The target is a Bacillota protein listed as ketopantoate hydroxymethyltransferase, or possibly one domain of it. Its site is a patch of strands and adjoining loops, and the binder is an antibody Fv.

Target sequence: MIPITFLEDVADYVDGRITKVVLNGYYEITDFDVKQVREGIINMEYKVHNGAVPLITLIELRDSSNNVISSNNVYVPITTDTIITQTIRVKEG

Starting design: VH: QVQLVESGGGVVQPGRSLRLSCAASGFTFSSYTMHWVRQAPGKGLEWVALIYLNPSNKYYADSVKGRFTISRDNSKNTVYLQVNTLRAEDTALYYCARFDGVKSGDKKVALDYWGQGTLVTVSS VL: QSVLTQPPSVSAAPGQMVTISCSGSSSLFAYPFVSWYQHLPGTAPKLLIYDNNKRLSGIPDRFSGSKSGTSVTLGITGLQTGDEADYYCGTLDLINNSWVFGGGTKLTVL

The two are predicted to dock like this:
């Protein structure tokens, strides 16, 4: 059993490591509208402008050295300016 | 300078297996998606497989699904293609290629560097 | 499975020009990032053009790319005998999580 205060410290660490989003392995976003930790949950919001990509099939969260922190296969058509909201909760395994 | 060097090809009988390797140098290998592409005698280029930075995220052409496995070892700067249950139609020159994605304002989305290939011949 | 269509062959005399078309389904070309490859016998394929019309550094300006609707075109002017090769278009297929090549076009310089 890992104490909740330590899980919150791990969430702060993970948030600090996340510096960018890469869509479809080729489209980079570094500007977050929201990126914060609250009660052990990492909350992120970012914009995908219409015309940036036609469809999102992969979302990666990376650090500045391109280490992949999170990888999700998705299916999100982009037909208008779109806000993507992601949350991460750190849990013991 | 970017280099990709394939190896592991050879002459084998149908139903046998080979492990192809592609050794990379001159770039940060762990930051790039890698592809395998093949060309059968007298035919065009055929995409075979890709592997993203996360090695669990990989995809295959329908012609090789279930028989081929792509993998990577970032500590050795190497991408692999395990080719199992080989058939005559798998006879080809196998290339590895680097996928270059977008850098700020430059949407390269292309296979920008290629190796010279390793020949697999499946012959009874 | 997505398909890119190219003419099987084109030919012209030295100093003349040719164009090579590449066409596909509207779903494949909604936001296509077409790249062009030269494949000389006995060598590795070589990237010439990316993002439909951008030349890779070091590629002569005799090679050009353009896009119109669901069709992309490679243009080669001032043909030289060293331009004899197979030429391929390629693109990322987001729906099928795959890469797609055209069937290739053999260029003969007569």
């Amino acid at each position: 059993m890992i104490p909740i205060t330590f899980l919150e410290d791990v969430a702060d660490y993970v948030d600090g490591r996340i510096t960018k989003v890469v869509l479809n392995g080729y489209y980079e976003i570094t500007d977050f509208d929201v990126k914060q930790v609250r009660e052990g949950i990492i909350n992120m919001e970012y914009k995908v402008h219409n015309g940036a990509v036609p469809l999102i099939t992969l979302i990666e969260l990376r650090d500045s050295s391109n280490n992949v922190i999170s990888s999700n296969n998705v299916y999100v058509p982009i037909t208008t300016d779109t806000i993507i909201t992601q949350t991460i909760r750190v849990k013991e395994g | 300078q970017v280099q990709l060097v394939e190896s592991g090809g050879g002459v084998v009988q149908p139903g046998r297996s080979l492990r192809l390797s592609c050794a990379a140098s001159g770039f940060t290998f762990s930051s790039y998606t890698m592809h395998w592409v093949r060309q059968a005698p007298g035919k065009g280029l055929e995409w075979v497989a890709l592997i993203y930075l996360n090695p669990s995220n990989k995809y295959y052409a329908d012609s090789v699904k279930g028989r081929f496995t792509i993998s990577r070892d970032n500590s050795k700067n190497t991408v692999y293609l395990q080719v199992n249950t080989l058939r005559a139609e798998d006879t080809a020159l196998y290339y590895c290629a680097r996928f270059d994605g977008v850098k700020s304002g430059d949407k390269k989305v292309a296979l920008d560097y290629w190796g010279q290939g390793t020949l697999v011949t499946v012959s009874s | 499975q997505s398909v890119l269509t190219q003419p099987p062959s084109v030919s012209a005399a030295p100093g003349q020009m040719v164009t090579i078309s590449c066409s596909g389904s509207s779903s494949l070309f909604a936001y296509p990032f077409v790249s062009w490859y030269q494949h000389l016998p006995g060598t590795a394929p070589k990237l010439l053009i990316y993002d439909n019309n951008k030349r890779l550094s070091g590629i002569p300006d005799r090679f050009s790319g353009s896009k119109s609707g669901t069709s992309v075109t490679l243009g080669i002017t001032g043909l030289q005998t060293g331009d004899e090769a197979d030429y391929y278009c390629g693109t990322l297929d987001l729906i099928n999580n795959s890469w797609v090549f055209g069937g290739g076009t053999k260029l003969t310089v007569l």

Residues are numbered sequentially along each chain. In the starting model, the light-chain loops face target N24, Y26, P54 and L55. The third heavy-chain loop also meets target Y26, while the first two cover target L58, R62, N66, V68, S71 and N73.

Each trial mutates the best design so far, called the parent. Every structure and every change in binding here is predicted, not measured.

## Trial 1: light-chain 31 and 94

In our computational screen, light-chain Y31→F with L94→I is predicted to weaken binding sharply. In the parent, light-chain Y31 rests against target P54, and L94 against target N24, P54 and L55. Dropping a hydroxyl and moving a methyl branch look like small changes, yet the variant has no reliable modelled pose. We can't tell which mutation is responsible, and neither is kept.

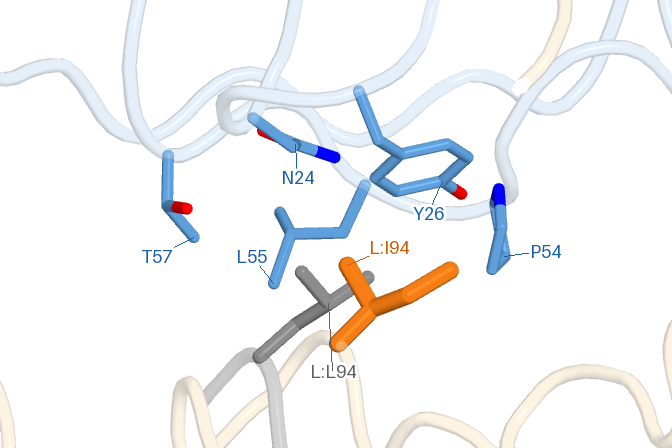
Light-chain L94→I near target N24, P54 and L55, with the old side chain in gray, the new one in orange and target residues in blue. Each close-up shows one of several predicted models, with close polar atoms joined by dashes; the text counts only contacts that most of the models share.

## Trial 2: light-chain 97

Light-chain N97→H likely makes the Fv a tighter binder than its parent. The asparagine only grazes target T57, whereas histidine lies against it and hydrogen-bonds to its backbone. The backbone of light-chain L94 also gains a hydrogen bond to target T57, and heavy-chain V102 meets target E28. A ring that offers both a flat surface and a polar nitrogen seems to suit this spot. The variant becomes the parent.

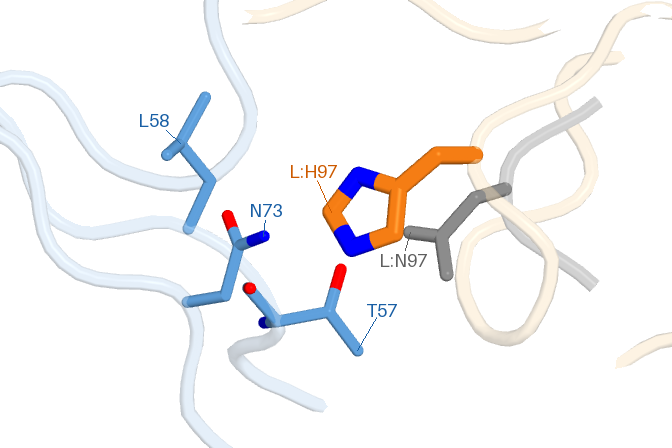
Light-chain N97→H beside target T57, L58 and N73.

## Trial 3: heavy-chain 59, light-chain 95

The predicted outcome of heavy-chain Y59→H with light-chain I95→V is a gain in binding. Both side chains shrink. Heavy-chain 59 gives up its hydrogen bond to target N73, and light-chain 95 trades firm contact with target L55 for glancing ones with L55, T57 and Y75. Heavy-chain N54 does settle against target S71, but the contacts don't really explain the gain. Both mutations carry forward.

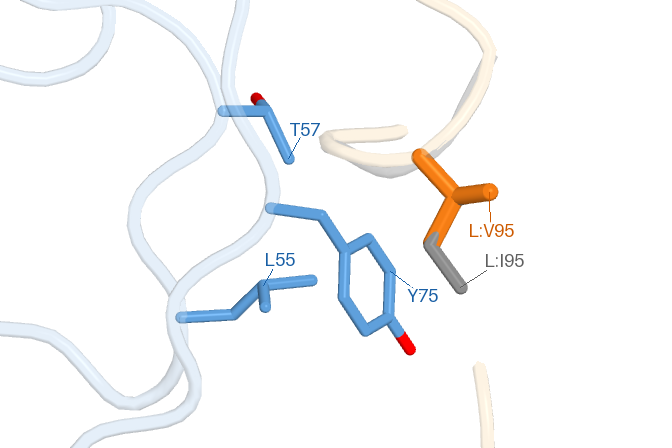
Light-chain I95→V beside target L55, T57 and Y75.

## Trial 4: heavy-chain 99, light-chain 94

Heavy-chain F99→E with light-chain L94→D is worth a look, because it severely impairs predicted binding. In the parent, the phenylalanine touches target Y26 and the leucine touches target N24 and L55. The variant can't be placed with confidence. Burying carboxylates where nonpolar groups sat is plausibly costly, since they must shed water, and the parent stays.

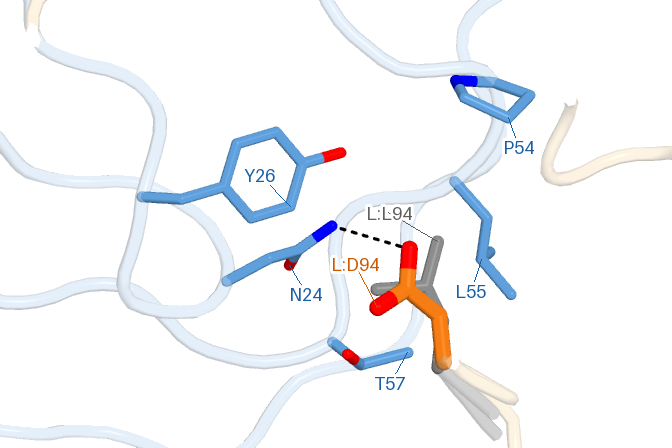
Light-chain L94→D near target N24, L55 and T57.

## Trial 5: light-chain 92

Next to the parent, the light-chain L92→Q variant is predicted to bind worse. Leucine leans on target Y26, while glutamine instead hydrogen-bonds to the backbone of target N24. Light-chain L94 also loses target L55. Heavy-chain K107 picks up target Y26 and light-chain H97 picks up target N73, but these gains apparently don't repay the lost hydrophobic contacts. Leucine stays.

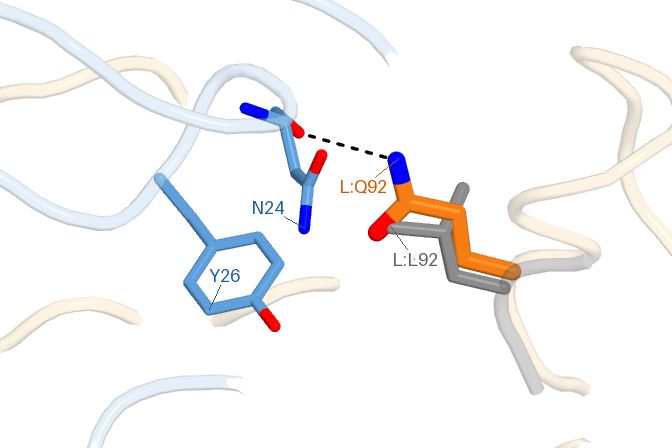
Light-chain L92→Q beside target N24 and Y26.

## Trial 6: heavy-chain 31 and 99

It seems that heavy-chain S31→T with F99→I is unfavorable to predicted binding. Threonine only brushes target N66, where serine sat snugly, and isoleucine fails to keep phenylalanine's contact with target Y26. Heavy-chain L53 loses target R62, which now hydrogen-bonds to the backbone of heavy-chain G101. Both new side chains branch close to the backbone and may fit less well, though their effects can't be separated. Neither is kept.

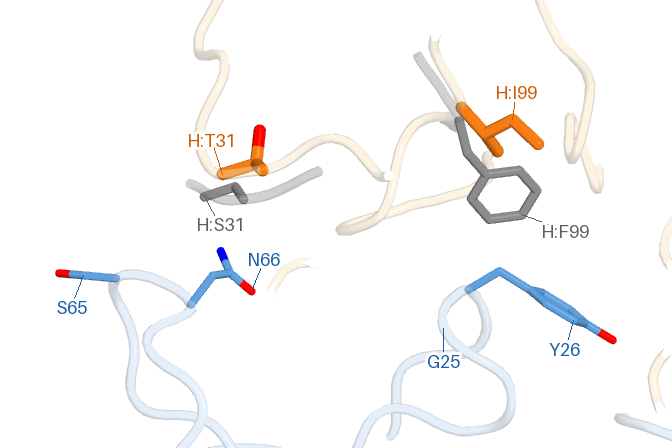
Heavy-chain S31→T and F99→I with target G25, Y26, S65 and N66.

## Trial 7: heavy-chain 53, light-chain 31

Our screen predicts that heavy-chain L53→S with light-chain Y31→F greatly weakens binding. Leucine spans target R62 and V68, but the shorter serine reaches only V68. Light-chain 31 has no lasting contact before or after. Heavy-chain S31 gains a hydrogen bond to the backbone of target N66, while light-chain L94 loses target L55. The missing leucine bulk is a plausible cause, though it isn't tested alone. The parent stands.

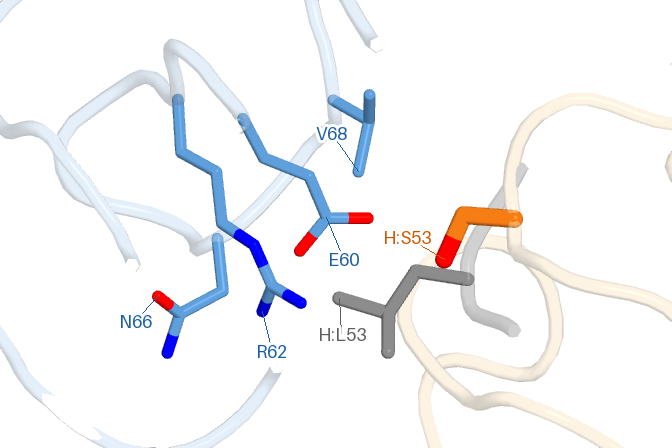
Heavy-chain L53→S near target E60, R62, N66 and V68.

## Trial 8: heavy-chain 57 and 103

Heavy-chain N57→L with K103→Y likely gives a much looser binder. In this parent, the asparagine hydrogen-bonds to target N73. Leucine's side chain cannot, and it merely skims target L58. Neither residue at heavy-chain 103 holds a steady contact, so suspicion falls on 57. Heavy-chain S31 and light-chain L94 also slip off target N66 and L55, respectively. Both mutations are dropped.

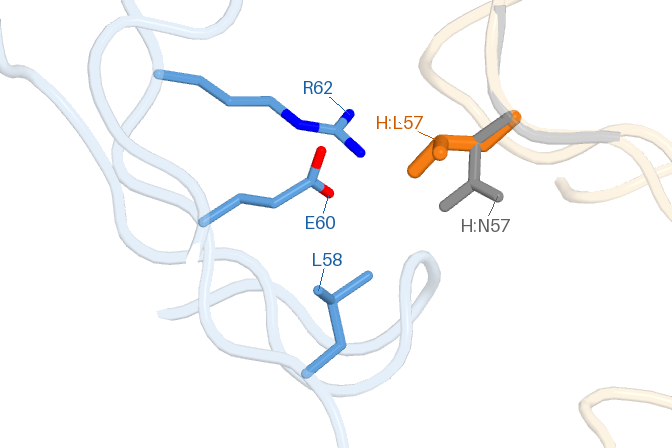
Heavy-chain N57→L near target L58, E60 and R62, with the old binder laid onto the new pose.

## Trial 9: light-chain 95 and 97

The computed outcome of light-chain V95→I with H97→D is a large loss of binding. The restored isoleucine only grazes target L55. Aspartate gives up histidine's close fit and hydrogen bond at target T57, and light-chain L94 loses its hold on target L55 and T57. Isoleucine accompanied histidine successfully in trial 2, which makes the short, charged aspartate the likelier problem. The parent is unchanged.

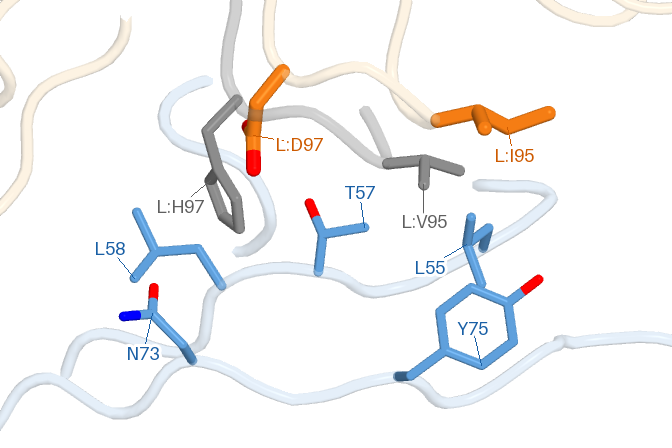
Light-chain H97→D and V95→I with target L55, T57, L58, N73 and Y75.

## Trial 10: heavy-chain 101, light-chain 94

Heavy-chain G101→W with light-chain L94→Y deserves a look, because it badly impairs predicted binding. The glycine lies just within reach of target G25 and Y26, and the leucine fits against target N24 and L55. With large aromatic rings at both positions, no trustworthy pose emerges. Crowding is a reasonable guess, and neither mutation is kept.

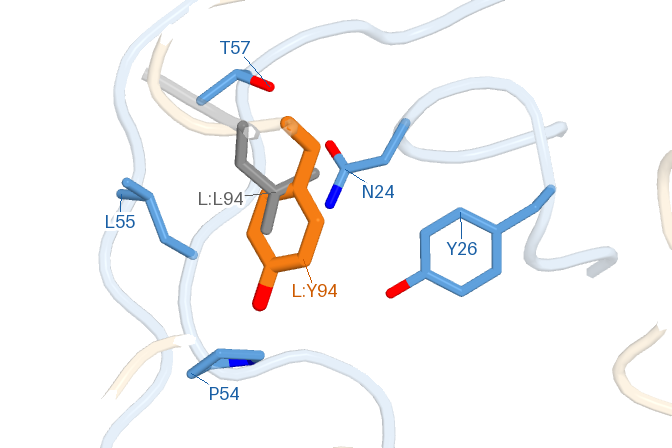
Light-chain L94→Y near target N24, L55 and T57.

## Trial 11: heavy-chain 54, light-chain 31

Compared with the parent, the variant with heavy-chain N54→M and light-chain Y31→V is expected to bind better. Asparagine touches only target S71, while the long, flexible methionine lies along target V68, S70 and S71. Valine makes faint contact with target Y26 and P54, where tyrosine had nothing steady.

Nearby, heavy-chain S31 hydrogen-bonds to the backbone of target N66, heavy-chain N57 adds a hydrogen bond to target S71, and light-chain H97 reaches target N73. Methionine's wider coverage may help, but the credit belongs to the pair, and both enter the new parent.

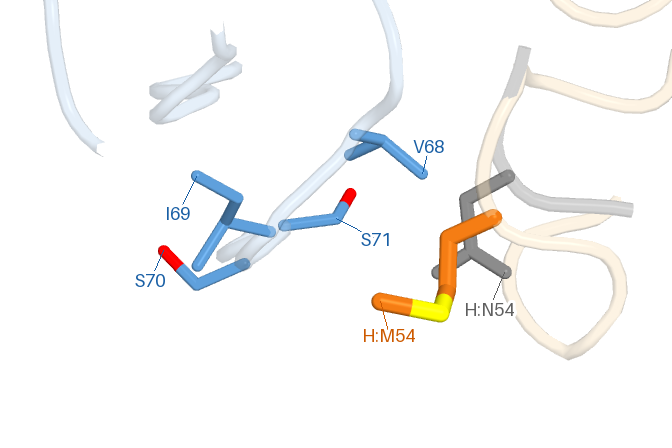
Heavy-chain N54→M beside target V68, I69, S70 and S71.

## Trial 12: heavy-chain 54, light-chain 97

In the model, heavy-chain M54→N with light-chain H97→T appears strongly unfavorable to binding. Heavy-chain 54 retreats to target S71 alone, and threonine keeps none of histidine's contacts with target T57 and N73. The hydrogen bonds from heavy-chain S31 and the light-chain L94 backbone vanish too. Both replacements seem too short to do the same jobs, so the parent stays.

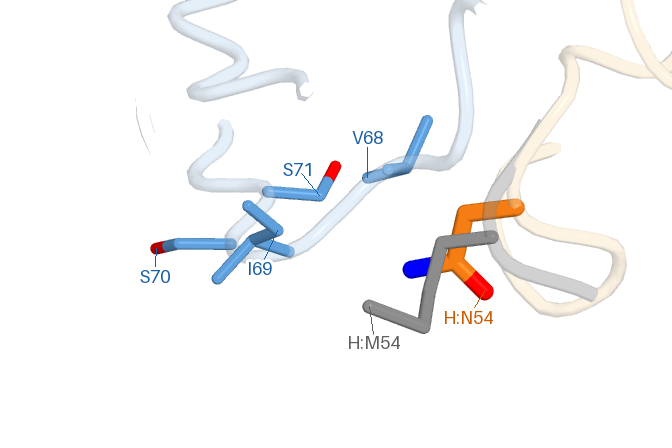
Heavy-chain M54→N beside target V68, I69, S70 and S71.

## Trial 13: light-chain 94 and 97

In our screen, light-chain L94→G with H97→N is predicted to weaken binding considerably. Glycine has no side chain to set against target N24 and L55, and the backbone hydrogen bond from 94 to target T57 goes as well. Asparagine still touches and hydrogen-bonds to target T57, but loses the bond to its backbone and the contact with target N73. The loop probably loses too much of its grip, and both mutations are discarded.

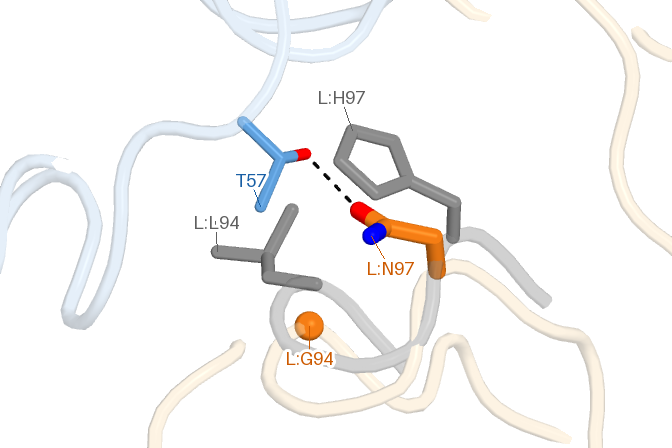
Light-chain L94→G and H97→N near target T57, with the old binder laid onto the new pose.

## Trial 14: heavy-chain 30, light-chain 97

Heavy-chain S30→F with light-chain H97→L likely makes the Fv a far looser binder. Phenylalanine firms up a faint contact with target N67. Leucine still rests on target T57, but its side chain can't hydrogen-bond and no longer reaches target N73. Heavy-chain S31 and N57 lose their hydrogen bonds to target N66 and S71, respectively. Added nonpolar surface seems a poor exchange for these polar links, and the parent is retained.

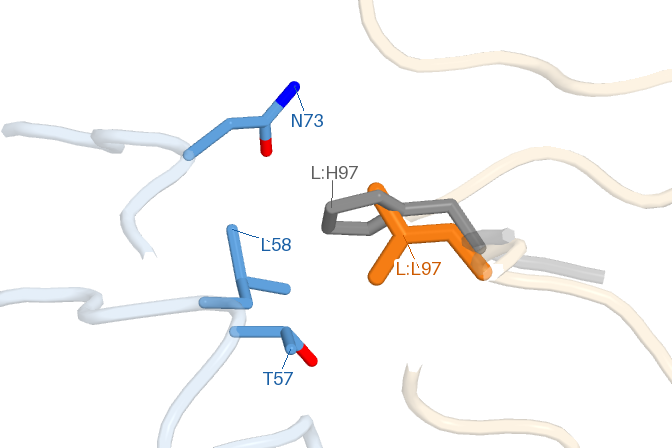
Light-chain H97→L beside target T57, L58 and N73.

## Trial 15: heavy-chain 57

The predicted outcome of heavy-chain N57→L on its own is a steep loss of binding. Asparagine hydrogen-bonds to target S71 and N73, whereas the similarly sized leucine only brushes target L58 and S71. Light-chain H97 also loses target N73. This isolates a mutation from trial 8 and suggests that the polar amide is what matters here. Asparagine stays.

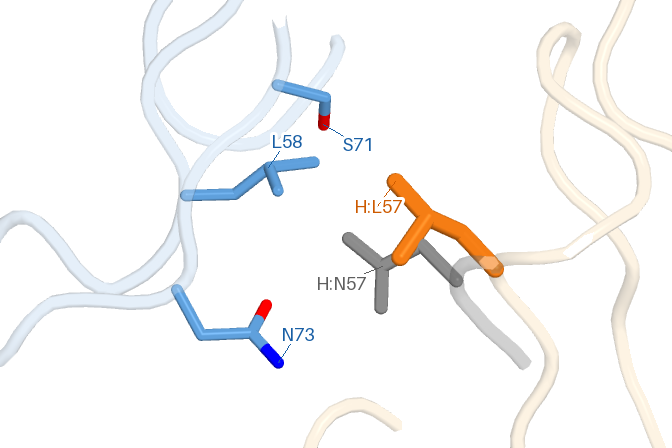
Heavy-chain N57→L beside target L58, S71 and N73.

## Trial 16: heavy-chain 52, light-chain 92

Heavy-chain Y52→K with light-chain L92→I is worth examining, because it sharply impairs computed binding. Lysine keeps tyrosine's contact with target L58, though it puts a charge near that nonpolar side chain. Isoleucine leaves target Y26 and only grazes target N24. Heavy-chain K107 moves onto target Y26 and Y27, while heavy-chain S31, M54 and N57 each lose part of their hold. As in trial 5, leaving target Y26 may be costly. Neither mutation is kept.

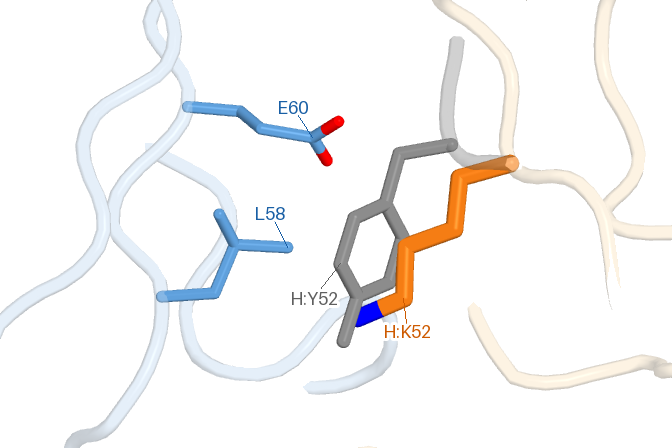
Heavy-chain Y52→K beside target L58 and E60.

## What the predictions favor

The best design is the trial 11 variant, carrying heavy-chain N54→M and Y59→H and light-chain Y31→V, I95→V and N97→H. It is predicted to bind far better than the starting design, with a confidently modelled interface.

Final design: VH: QVQLVESGGGVVQPGRSLRLSCAASGFTFSSYTMHWVRQAPGKGLEWVALIYLMPSNKHYADSVKGRFTISRDNSKNTVYLQVNTLRAEDTALYYCARFDGVKSGDKKVALDYWGQGTLVTVSS VL: QSVLTQPPSVSAAPGQMVTISCSGSSSLFAVPFVSWYQHLPGTAPKLLIYDNNKRLSGIPDRFSGSKSGTSVTLGITGLQTGDEADYYCGTLDLVNHSWVFGGGTKLTVL

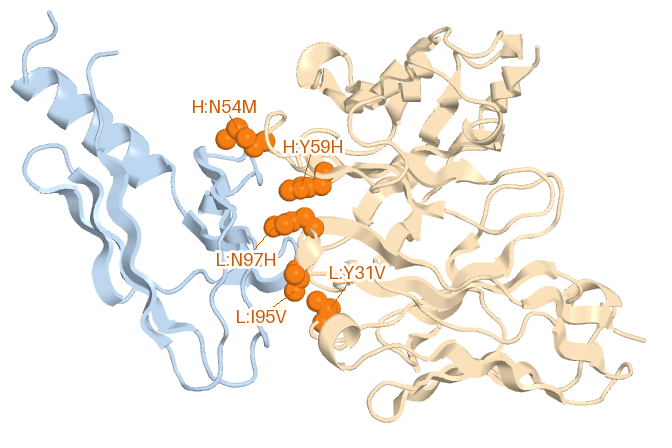
The whole final complex, with the target in pale blue, the binder in pale orange and side chains that differ from the start as orange spheres.

The predictions favor nonpolar cover for target Y26, supplied by light-chain F33 and L92 and heavy-chain V102 and V109. Along the neighboring surface, they favor heavy-chain Y52 on target L58, L53 across target R62 and V68, and a long, flexible M54 over target V68, S70 and S71. Leucine at light-chain 94 suits target N24 and L55. Every variant replacing it scores much worse in the models, though each carries a second mutation.

The clearest polar preferences, each supported by a single mutation, are histidine at light-chain 97 for target T57 and its backbone, and asparagine at heavy-chain 57 for target S71 and N73. A small serine at heavy-chain 31 adds hydrogen bonds to the backbone of target S65 and N66.

The predictions argue against trading those hydrogen-bonding side chains for leucine, or light-chain L92 for glutamine. Less directly, they warn against shortening heavy-chain 53, heavy-chain 54 or light-chain 97, and against putting charges or large rings into the snug positions around target N24, Y26 and L55.